Biochemist: The target is a cytochrome c5 family protein from Pseudomonadota, possibly a single domain of it: MMRRLLLVPAVLLLAACQSEPPPAKPLTPEQSAALKPAGVRLAGLYEQACKSCHTVPDTGAPLTGDRTQWDARWAKGEAALLESTIRGLNGMPAGGQCFACSPDDYTALIRFMAGRD

The starting design is a 72-residue minibinder: NVERILRIFDRFKRWAAKSPRGRALNKEIDRAMEEMRAAAGEMSEEELEKLGQELFQEIMERALENKIPPNQ

Predicted structure:
């Protein structure tokens, strides 16, 4: 098949490769618990400070990777999420009790948990 | 152990030094490190950990104020 003819019928391929993210699917706690961020240091920070609350149901914390729970929070803005994380929220202690996190670490962790990395 | 806590503060100081707004925290970080050194041998390991977390949280909140684009 000629390359230019393939471009014209690629409507189905474009639909299959939509730039929009797929519809959000809820995760089970087990599926959420299987996720980890890239990098040994960031994964260690996540496991020490975030994972215990963000991979267990009924804590009030959105499950890691579950966009059905994270999208509304993400809509508030990354800066607002960072500030809330550092200062603390109801049910979430200040900084998530991450003794070793910088603001850049928090940003990366938030993006990871919200499915935006 | 206080040495681990001091390494955490030192790593944060090196992160902060990358920008002028972060360098503005140098005195506060140094003061926190000196307070941790002064507390070493005076407090239990649990008490040192709690003190270190409190001091680090104060510095982190200051870093937030310095790193968030001005709402000025």
């Amino acid at each position: 098949m000629m390359r230019r003819l393939l471009l014209v019928p690629a409507v189905l391929l474009l639909a299959a490769c939509q730039s929009e993210p797929p519809p959000a699917k809820p995760l089970t706690p087990e599926q959420s618990a299987a996720l980890k961020p890239a990098g040994v240091r960031l994964a260690g920070l996540y496991e020490q400070a975030c994972k215990s609350c963000h991979t267990v149901p009924d804590t009030g914390a959105p499950l890691t990777g579950d966009r059905t729970q994270w999208d509304a929070r993400w809509a508030k803005g990354e800066a607002a999420l960072l500030e809330s994380t550092i200062r603390g929220l109801n049910g979430m202690p200040a900084g998530g009790q991450c003794f070793a996190c910088s603001p850049d670490d928090y940003t990366a962790l938030i993006r990871f948990m919200a499915g935006r990395d | 152990n206080v040495e681990r806590i001091l390494r955490i503060f030192d790593r944060f100081k090196r992160w902060a030094a990358k920008s002028p707004r972060g360098r503005a925290l140098n005195k506060e970080i140094d003061r926190a490190m000196e307070e941790m050194r002064a507390a070493a041998g005076e407090m239990s390991e649990e008490e040192l950990e709690k003190l270190g977390q409190e001091l680090f949280q104060e510095i982190m909140e200051r870093a937030l104020e310095n790193k968030i684009p001005p709402n000025q």

Where does it sit on the target?

Structural biologist: Binder helices 1 and 3 surround the target's loop residue F99 and cover the neighbouring S102, P103 and D104. Helix 3 also reaches the target helix bearing E83, I86 and R87. All structures and binding outcomes here are computed, not measured.

Biochemist: If the binder acquires L64F, which way does binding move?

Structural biologist: Downward, most likely. L64 rests against the target's E83, I86 and R87, and with phenylalanine no reliable binding arrangement emerges. A rigid ring may fit that surface less well than leucine.

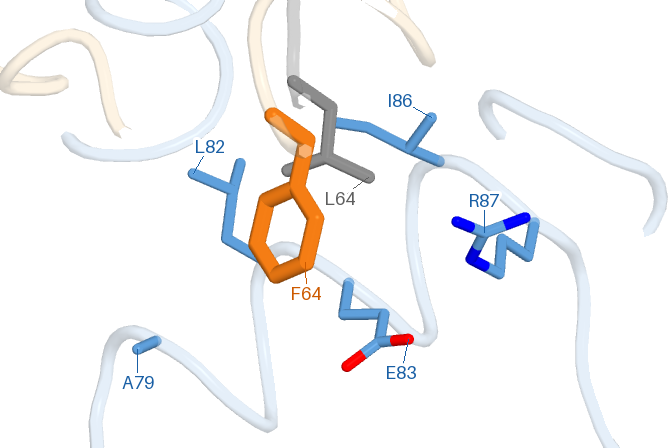
L64F, with the old side chain in gray, the new one in orange and target residues including E83, I86 and R87 in blue. Dashes in these pictures mark polar contacts in a single prediction; only those that persist from model to model count as bonds in the text.

Biochemist: Can the R11K variant out-bind the starting design?

Structural biologist: No, it is predicted to fall short. R11 lies against the target's R41 despite their like charges. Lysine leaves the binder's placement uncertain, perhaps because it keeps the repulsion but lacks the flat guanidinium group that lets arginines stack.

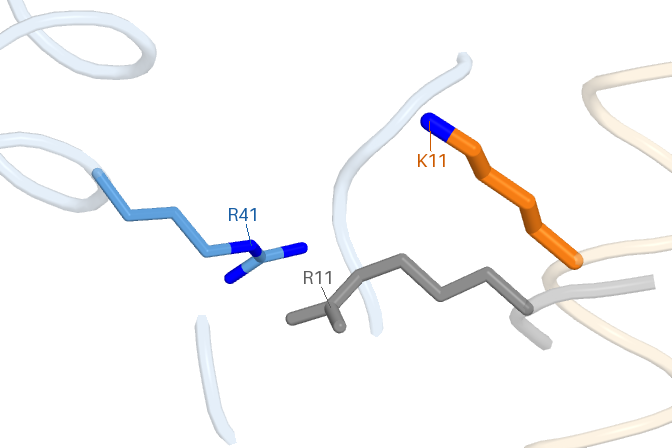
R11K beside target R41.

Biochemist: What would you expect G52W to do to binding, if anything?

Structural biologist: Probably nothing. G52 only grazes the target's F99. Tryptophan packs against that ring, but the binder's I5, I8 and E49 lose contact with it, so gain and loss seem to cancel. The swap is not kept.

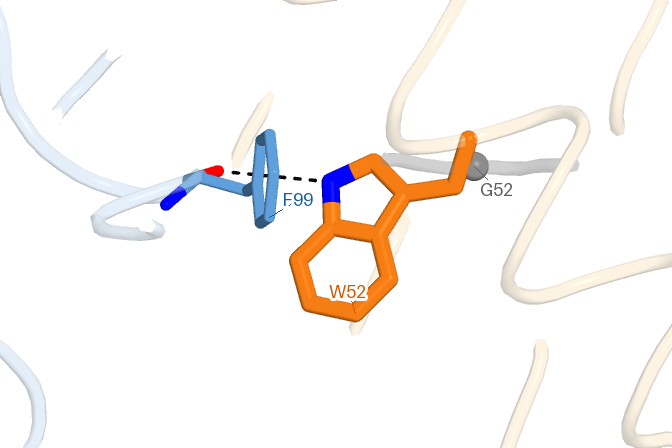
G52W beside target F99.

Biochemist: Is it true, as a colleague expects, that F9M binds more poorly than the starting design?

Structural biologist: Yes, that is the prediction. F9 packs against the target's F99, and the methionine variant has no dependable fit. Ring-to-ring packing may offer something that a flexible hydrophobic chain cannot.

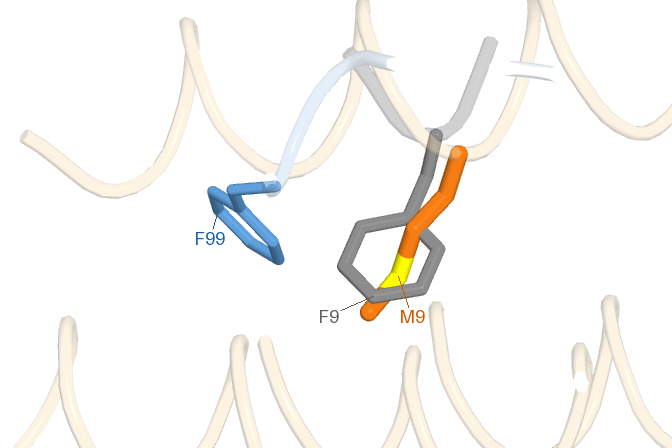
F9M beside target F99.

Biochemist: Suppose the design takes on F12S. Where does binding go?

Structural biologist: Most likely down. F12 covers the target's S102 and P103, while the serine variant cannot be placed with confidence. A small polar side chain presumably leaves the proline ring without its nonpolar partner.

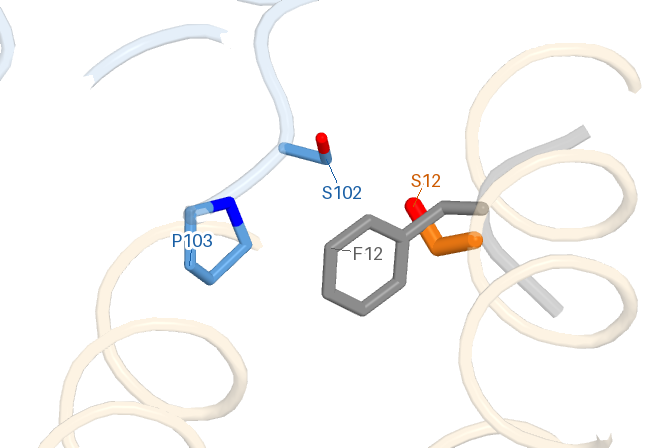
F12S beside target S102 and P103.

Biochemist: Can E49R beat the starting design?

Structural biologist: No, its computed binding is weaker. E49 lies against the target's F99, and with arginine the complex becomes uncertain. Either the extra length or the reversed charge could be responsible; the contacts do not say which.

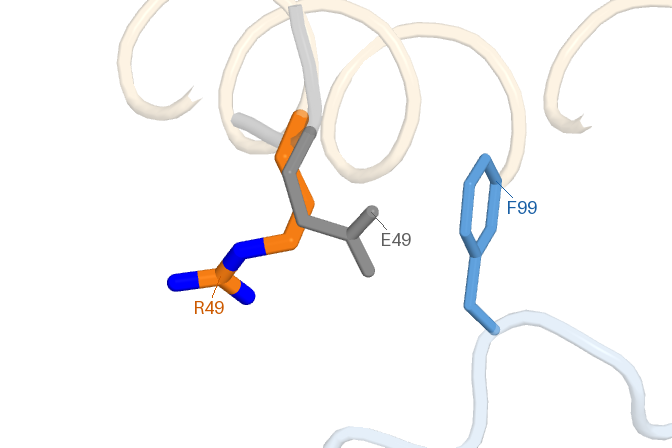
E49R beside target F99.

Biochemist: What effect, if any, do you expect from W15K?

Structural biologist: Probably weaker binding. W15 spans the target's S102, P103 and D104 and hydrogen-bonds to D104. Lysine could in principle pair with that aspartate, yet no clear binding mode appears, suggesting that the broad indole surface matters.

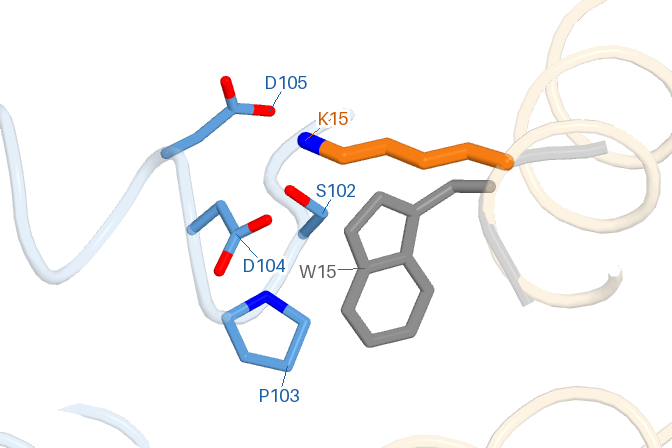
W15K, laid onto the earlier design's pose, with target S102, P103, D104 and D105.

Biochemist: My colleague thinks F9E binds less well than the starting design. Is that so?

Structural biologist: Yes, as modelled. Replacing the ring that meets the target's F99 again leaves the docking in doubt. Glutamate is costly to bury and is probably a poor neighbour for an aromatic face.

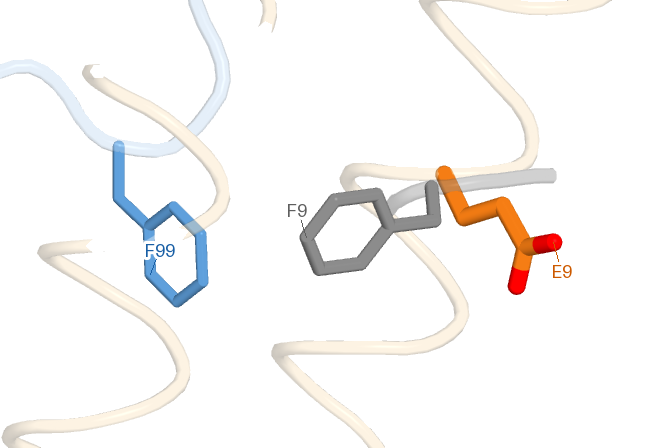
F9E, laid onto the earlier design's pose, with target F99.

Biochemist: With E49D, which direction would binding take?

Structural biologist: Probably neither; it stays flat. The shorter aspartate only brushes the target's F99, so glutamate's packing there seems dispensable. Given E49R, the negative charge may count for more than reach. The starting design stays.

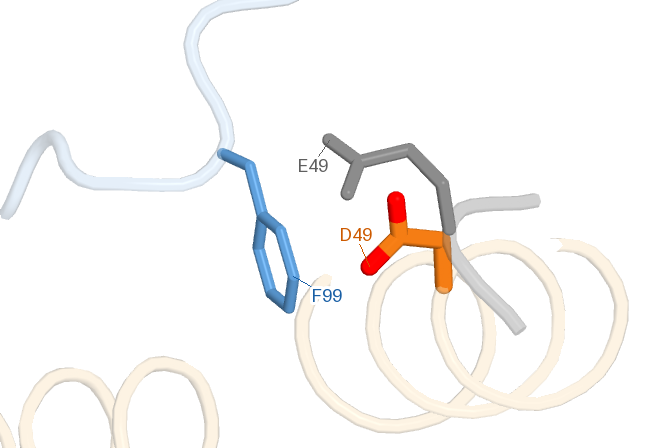
E49D beside target F99.

Biochemist: Can a variant with both R4Y and Q53W out-bind it?

Structural biologist: No, the pair is predicted to bind less well. R4 hardly reaches the target's F99, Q53 packs against it, and the double variant finds no convincing position. Two added rings may crowd that loop, but neither swap can be blamed alone.

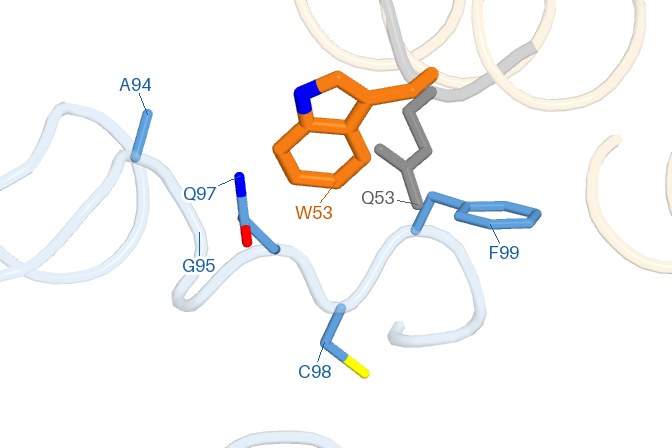
Q53W with target A94, G95, Q97, C98 and F99.

Biochemist: What should F12M together with P70T do to binding?

Structural biologist: Probably strengthen it greatly. M12 keeps phenylalanine's contacts with the target's S102 and P103. In the binder's tail, P70 has no steady contact, whereas T70 also packs against P103. Removing proline may let the tail settle there, though the two contributions cannot be separated. Both swaps carry forward into the best design so far.

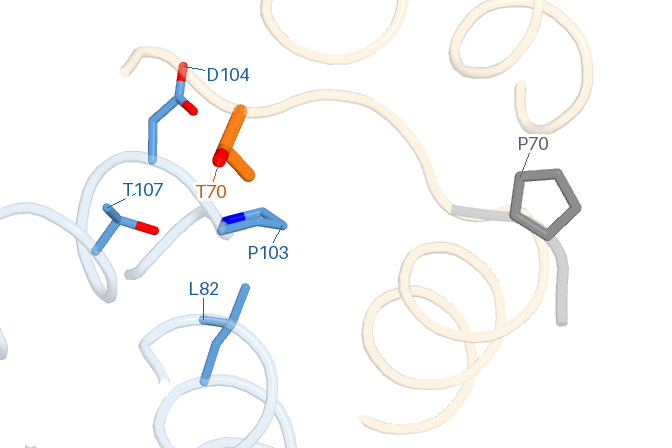
P70T, with the old binder laid onto the new pose, near target L82, P103, D104 and T107.

Biochemist: Is my colleague right to expect A63G to bind more poorly than the best design so far?

Structural biologist: Yes, and the predicted loss is large. A63 only skims the target's P103, yet the glycine variant has no trustworthy placement. So small a contact hardly explains this; glycine's flexibility may destabilize binder helix 3.

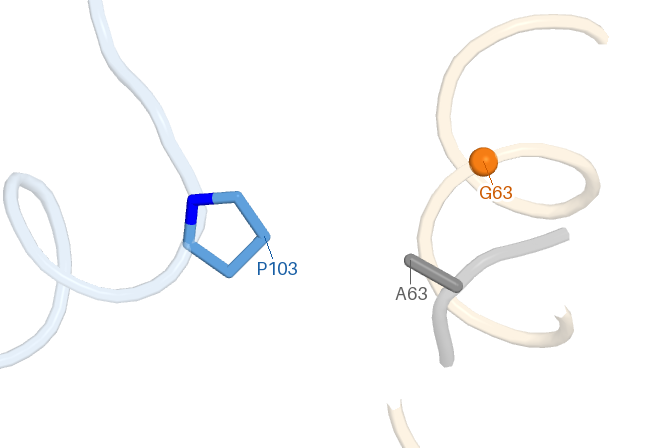
A63G beside target P103.

Biochemist: If the best design so far acquires F56N, which way does binding move?

Structural biologist: Upward, most likely. F56 packs against the target's F99 and C101. Asparagine gives up C101 but still touches F99 and adds a hydrogen bond to its backbone. Loops often leave backbone groups available, and satisfying one plausibly outweighs the lost bulk. F56N is kept.

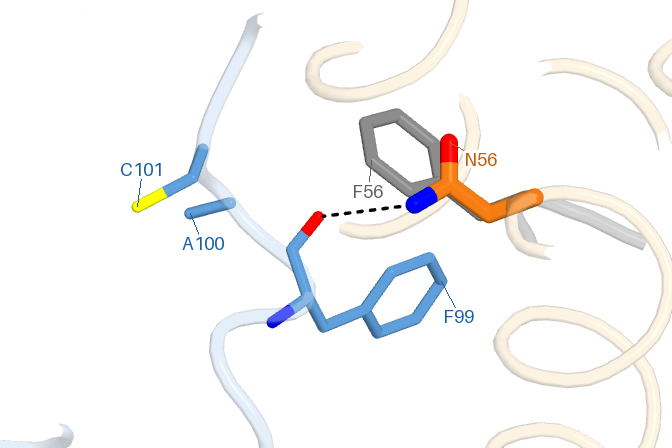
F56N with target F99, A100 and C101.

Biochemist: On this new background, can W15K out-bind the best design so far?

Structural biologist: No, it is predicted to fall far short. W15 still covers the target's S102 through D104 and hydrogen-bonds to D104, and lysine again leaves the complex poorly defined. The swaps kept so far apparently cannot compensate for the indole.

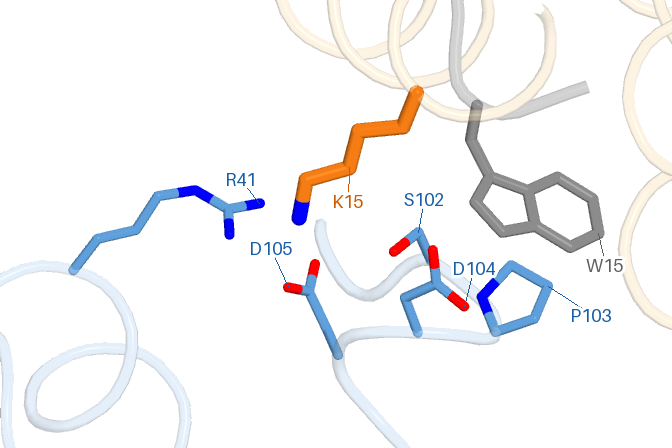
W15K with target R41, S102, P103, D104 and D105.

Biochemist: How would you expect M60L to affect binding, if at all?

Structural biologist: It probably strengthens it. M60 touches the target's I86, S102, P103 and Y106, while leucine keeps only P103 and Y106, so the contacts alone do not explain the gain. Leucine may fit more snugly, with less flexibility to lose on binding. M60L joins the best design so far.

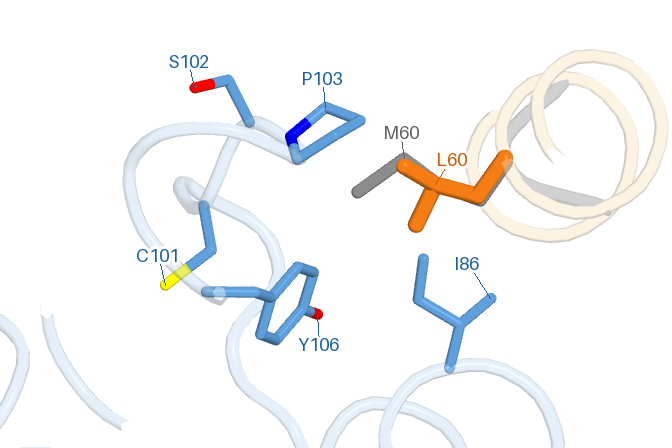
M60L with target I86, C101, S102, P103 and Y106.

Biochemist: A colleague suspects that W15N with E61W binds more poorly than that design. Do the predictions agree?

Structural biologist: Yes, they show a steep drop. The swaps remove both the indole over the target's S102 through D104 and the binder's E61 salt bridge to target R87, and no reliable arrangement remains. The W15K results make position 15 a suspect, but either swap could contribute.

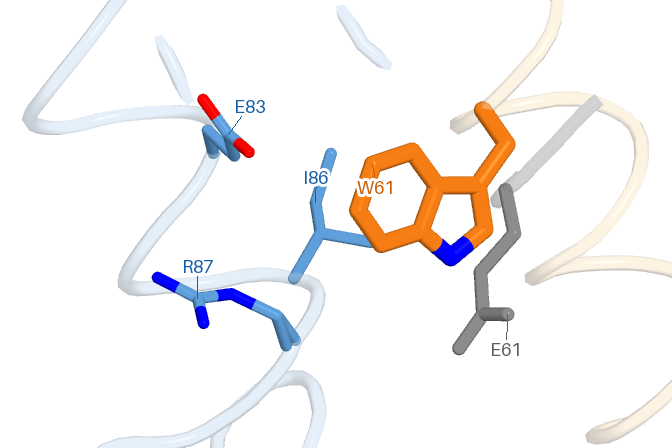
E61W with target E83, I86 and R87.

Biochemist: Suppose the best design so far takes on Q53H and Q72N. Where does binding go?

Structural biologist: Down, most likely. H53 packs against the target's F99 as glutamine does. At the binder's end, Q72 rests on target R111, whereas the shorter N72 merely grazes target D104 and A108. Lost reach is a plausible cause, though neither swap is isolated.

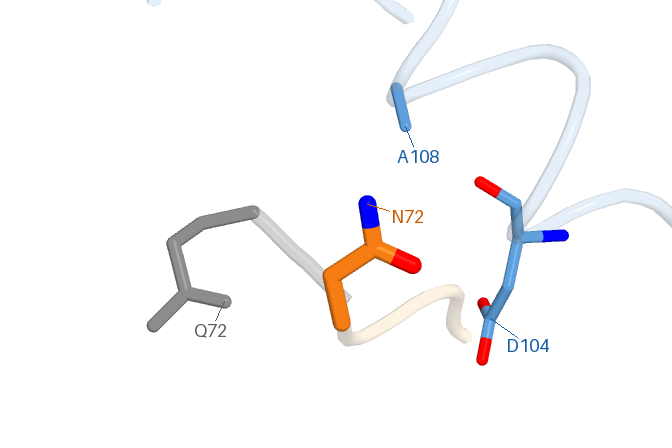
Q72N, with the old binder laid onto the new pose, near target D104 and A108.

Biochemist: Can L60P out-bind the best design so far?

Structural biologist: No, its modelled binding is much weaker. L60 sits against the target's P103 and Y106, and the proline variant has no credible fit. Proline lacks the backbone hydrogen that a helix needs, so it probably distorts helix 3 as well as removing that packing.

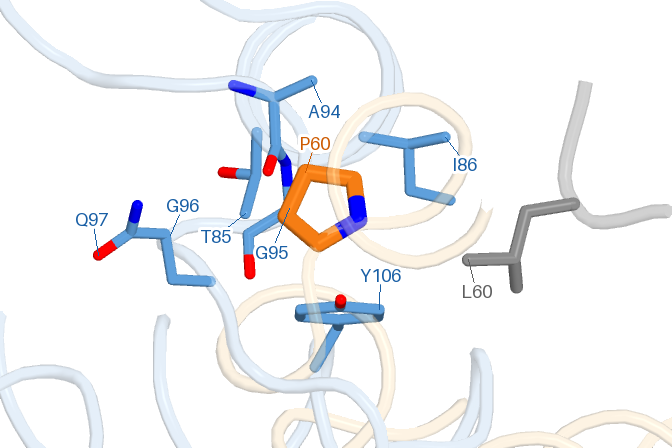
L60P, laid onto the earlier design's pose, with target residues including I86, A94, G95 and Y106.

Biochemist: What do you expect N71W to do?

Structural biologist: Probably weaken binding sharply. N71 hydrogen-bonds through its backbone to the target's D104. W71 makes only glancing contact with target E78, D104 and R111, and the binder's L64 loses its packing on target L82. The bulky ring seems to displace the tail, which would explain how a side-chain swap breaks a backbone bond.

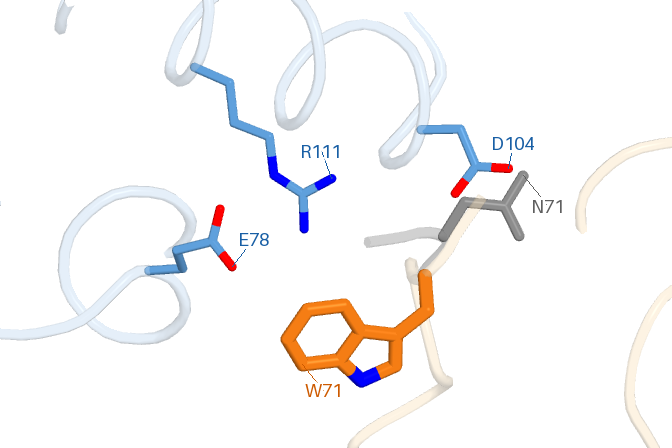
N71W with target E78, D104 and R111.

Biochemist: Which design comes out best overall?

Structural biologist: The one carrying F12M, F56N, M60L and P70T, which is predicted to bind far better than the start, with a confidently modelled interface: NVERILRIFDRMKRWAAKSPRGRALNKEIDRAMEEMRAAAGEMSEEELEKLGQELNQEILERALENKIPTNQ

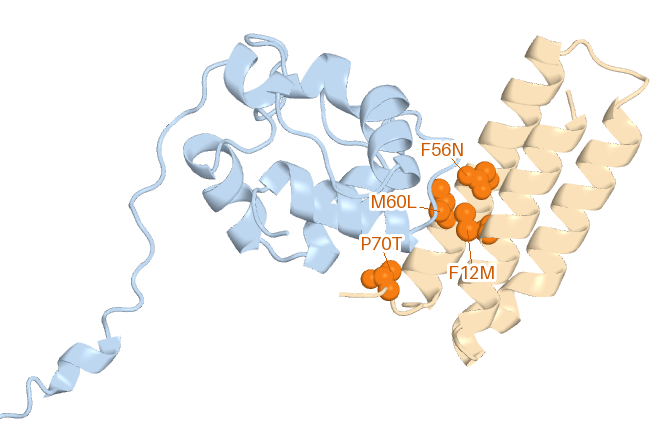
The whole final complex, with the target in pale blue, the binder in pale orange and side chains that differ from the start as orange spheres.

Biochemist: What does this target want from a binder?

Structural biologist: The predictions favor surrounding the target's F99 with the binder's I5, I8, E49 and Q53, while a small polar side chain, N56, bonds to its backbone. Over target P103 they favor medium-sized hydrophobic residues, M12 and L60, and the broad ring of W15, which also bonds to target D104. Along the neighbouring target helix, the binder's L64 supplies aliphatic packing and E61 pairs with target R87. Binder R11 and K18 form salt bridges with target D105 and D104, respectively. The favored tail lies against the target, with T70 on target P103, the backbone of N71 bonded to target D104, and Q72 reaching target R111.

They disfavor glycine at binder position 63 and proline at 60, both within helix 3, and bulky rings at 64 or 71. They also argue against lysine at 11 or 15, serine at 12, and arginine at 49, where either acid serves. Both replacements of F9 fare worse in the starting design, so its ring is worth keeping even though it is not among the final contacts. Extra aromatic bulk around target F99 brings no predicted gain: the site appears to reward close fit and well-placed hydrogen bonds more than size.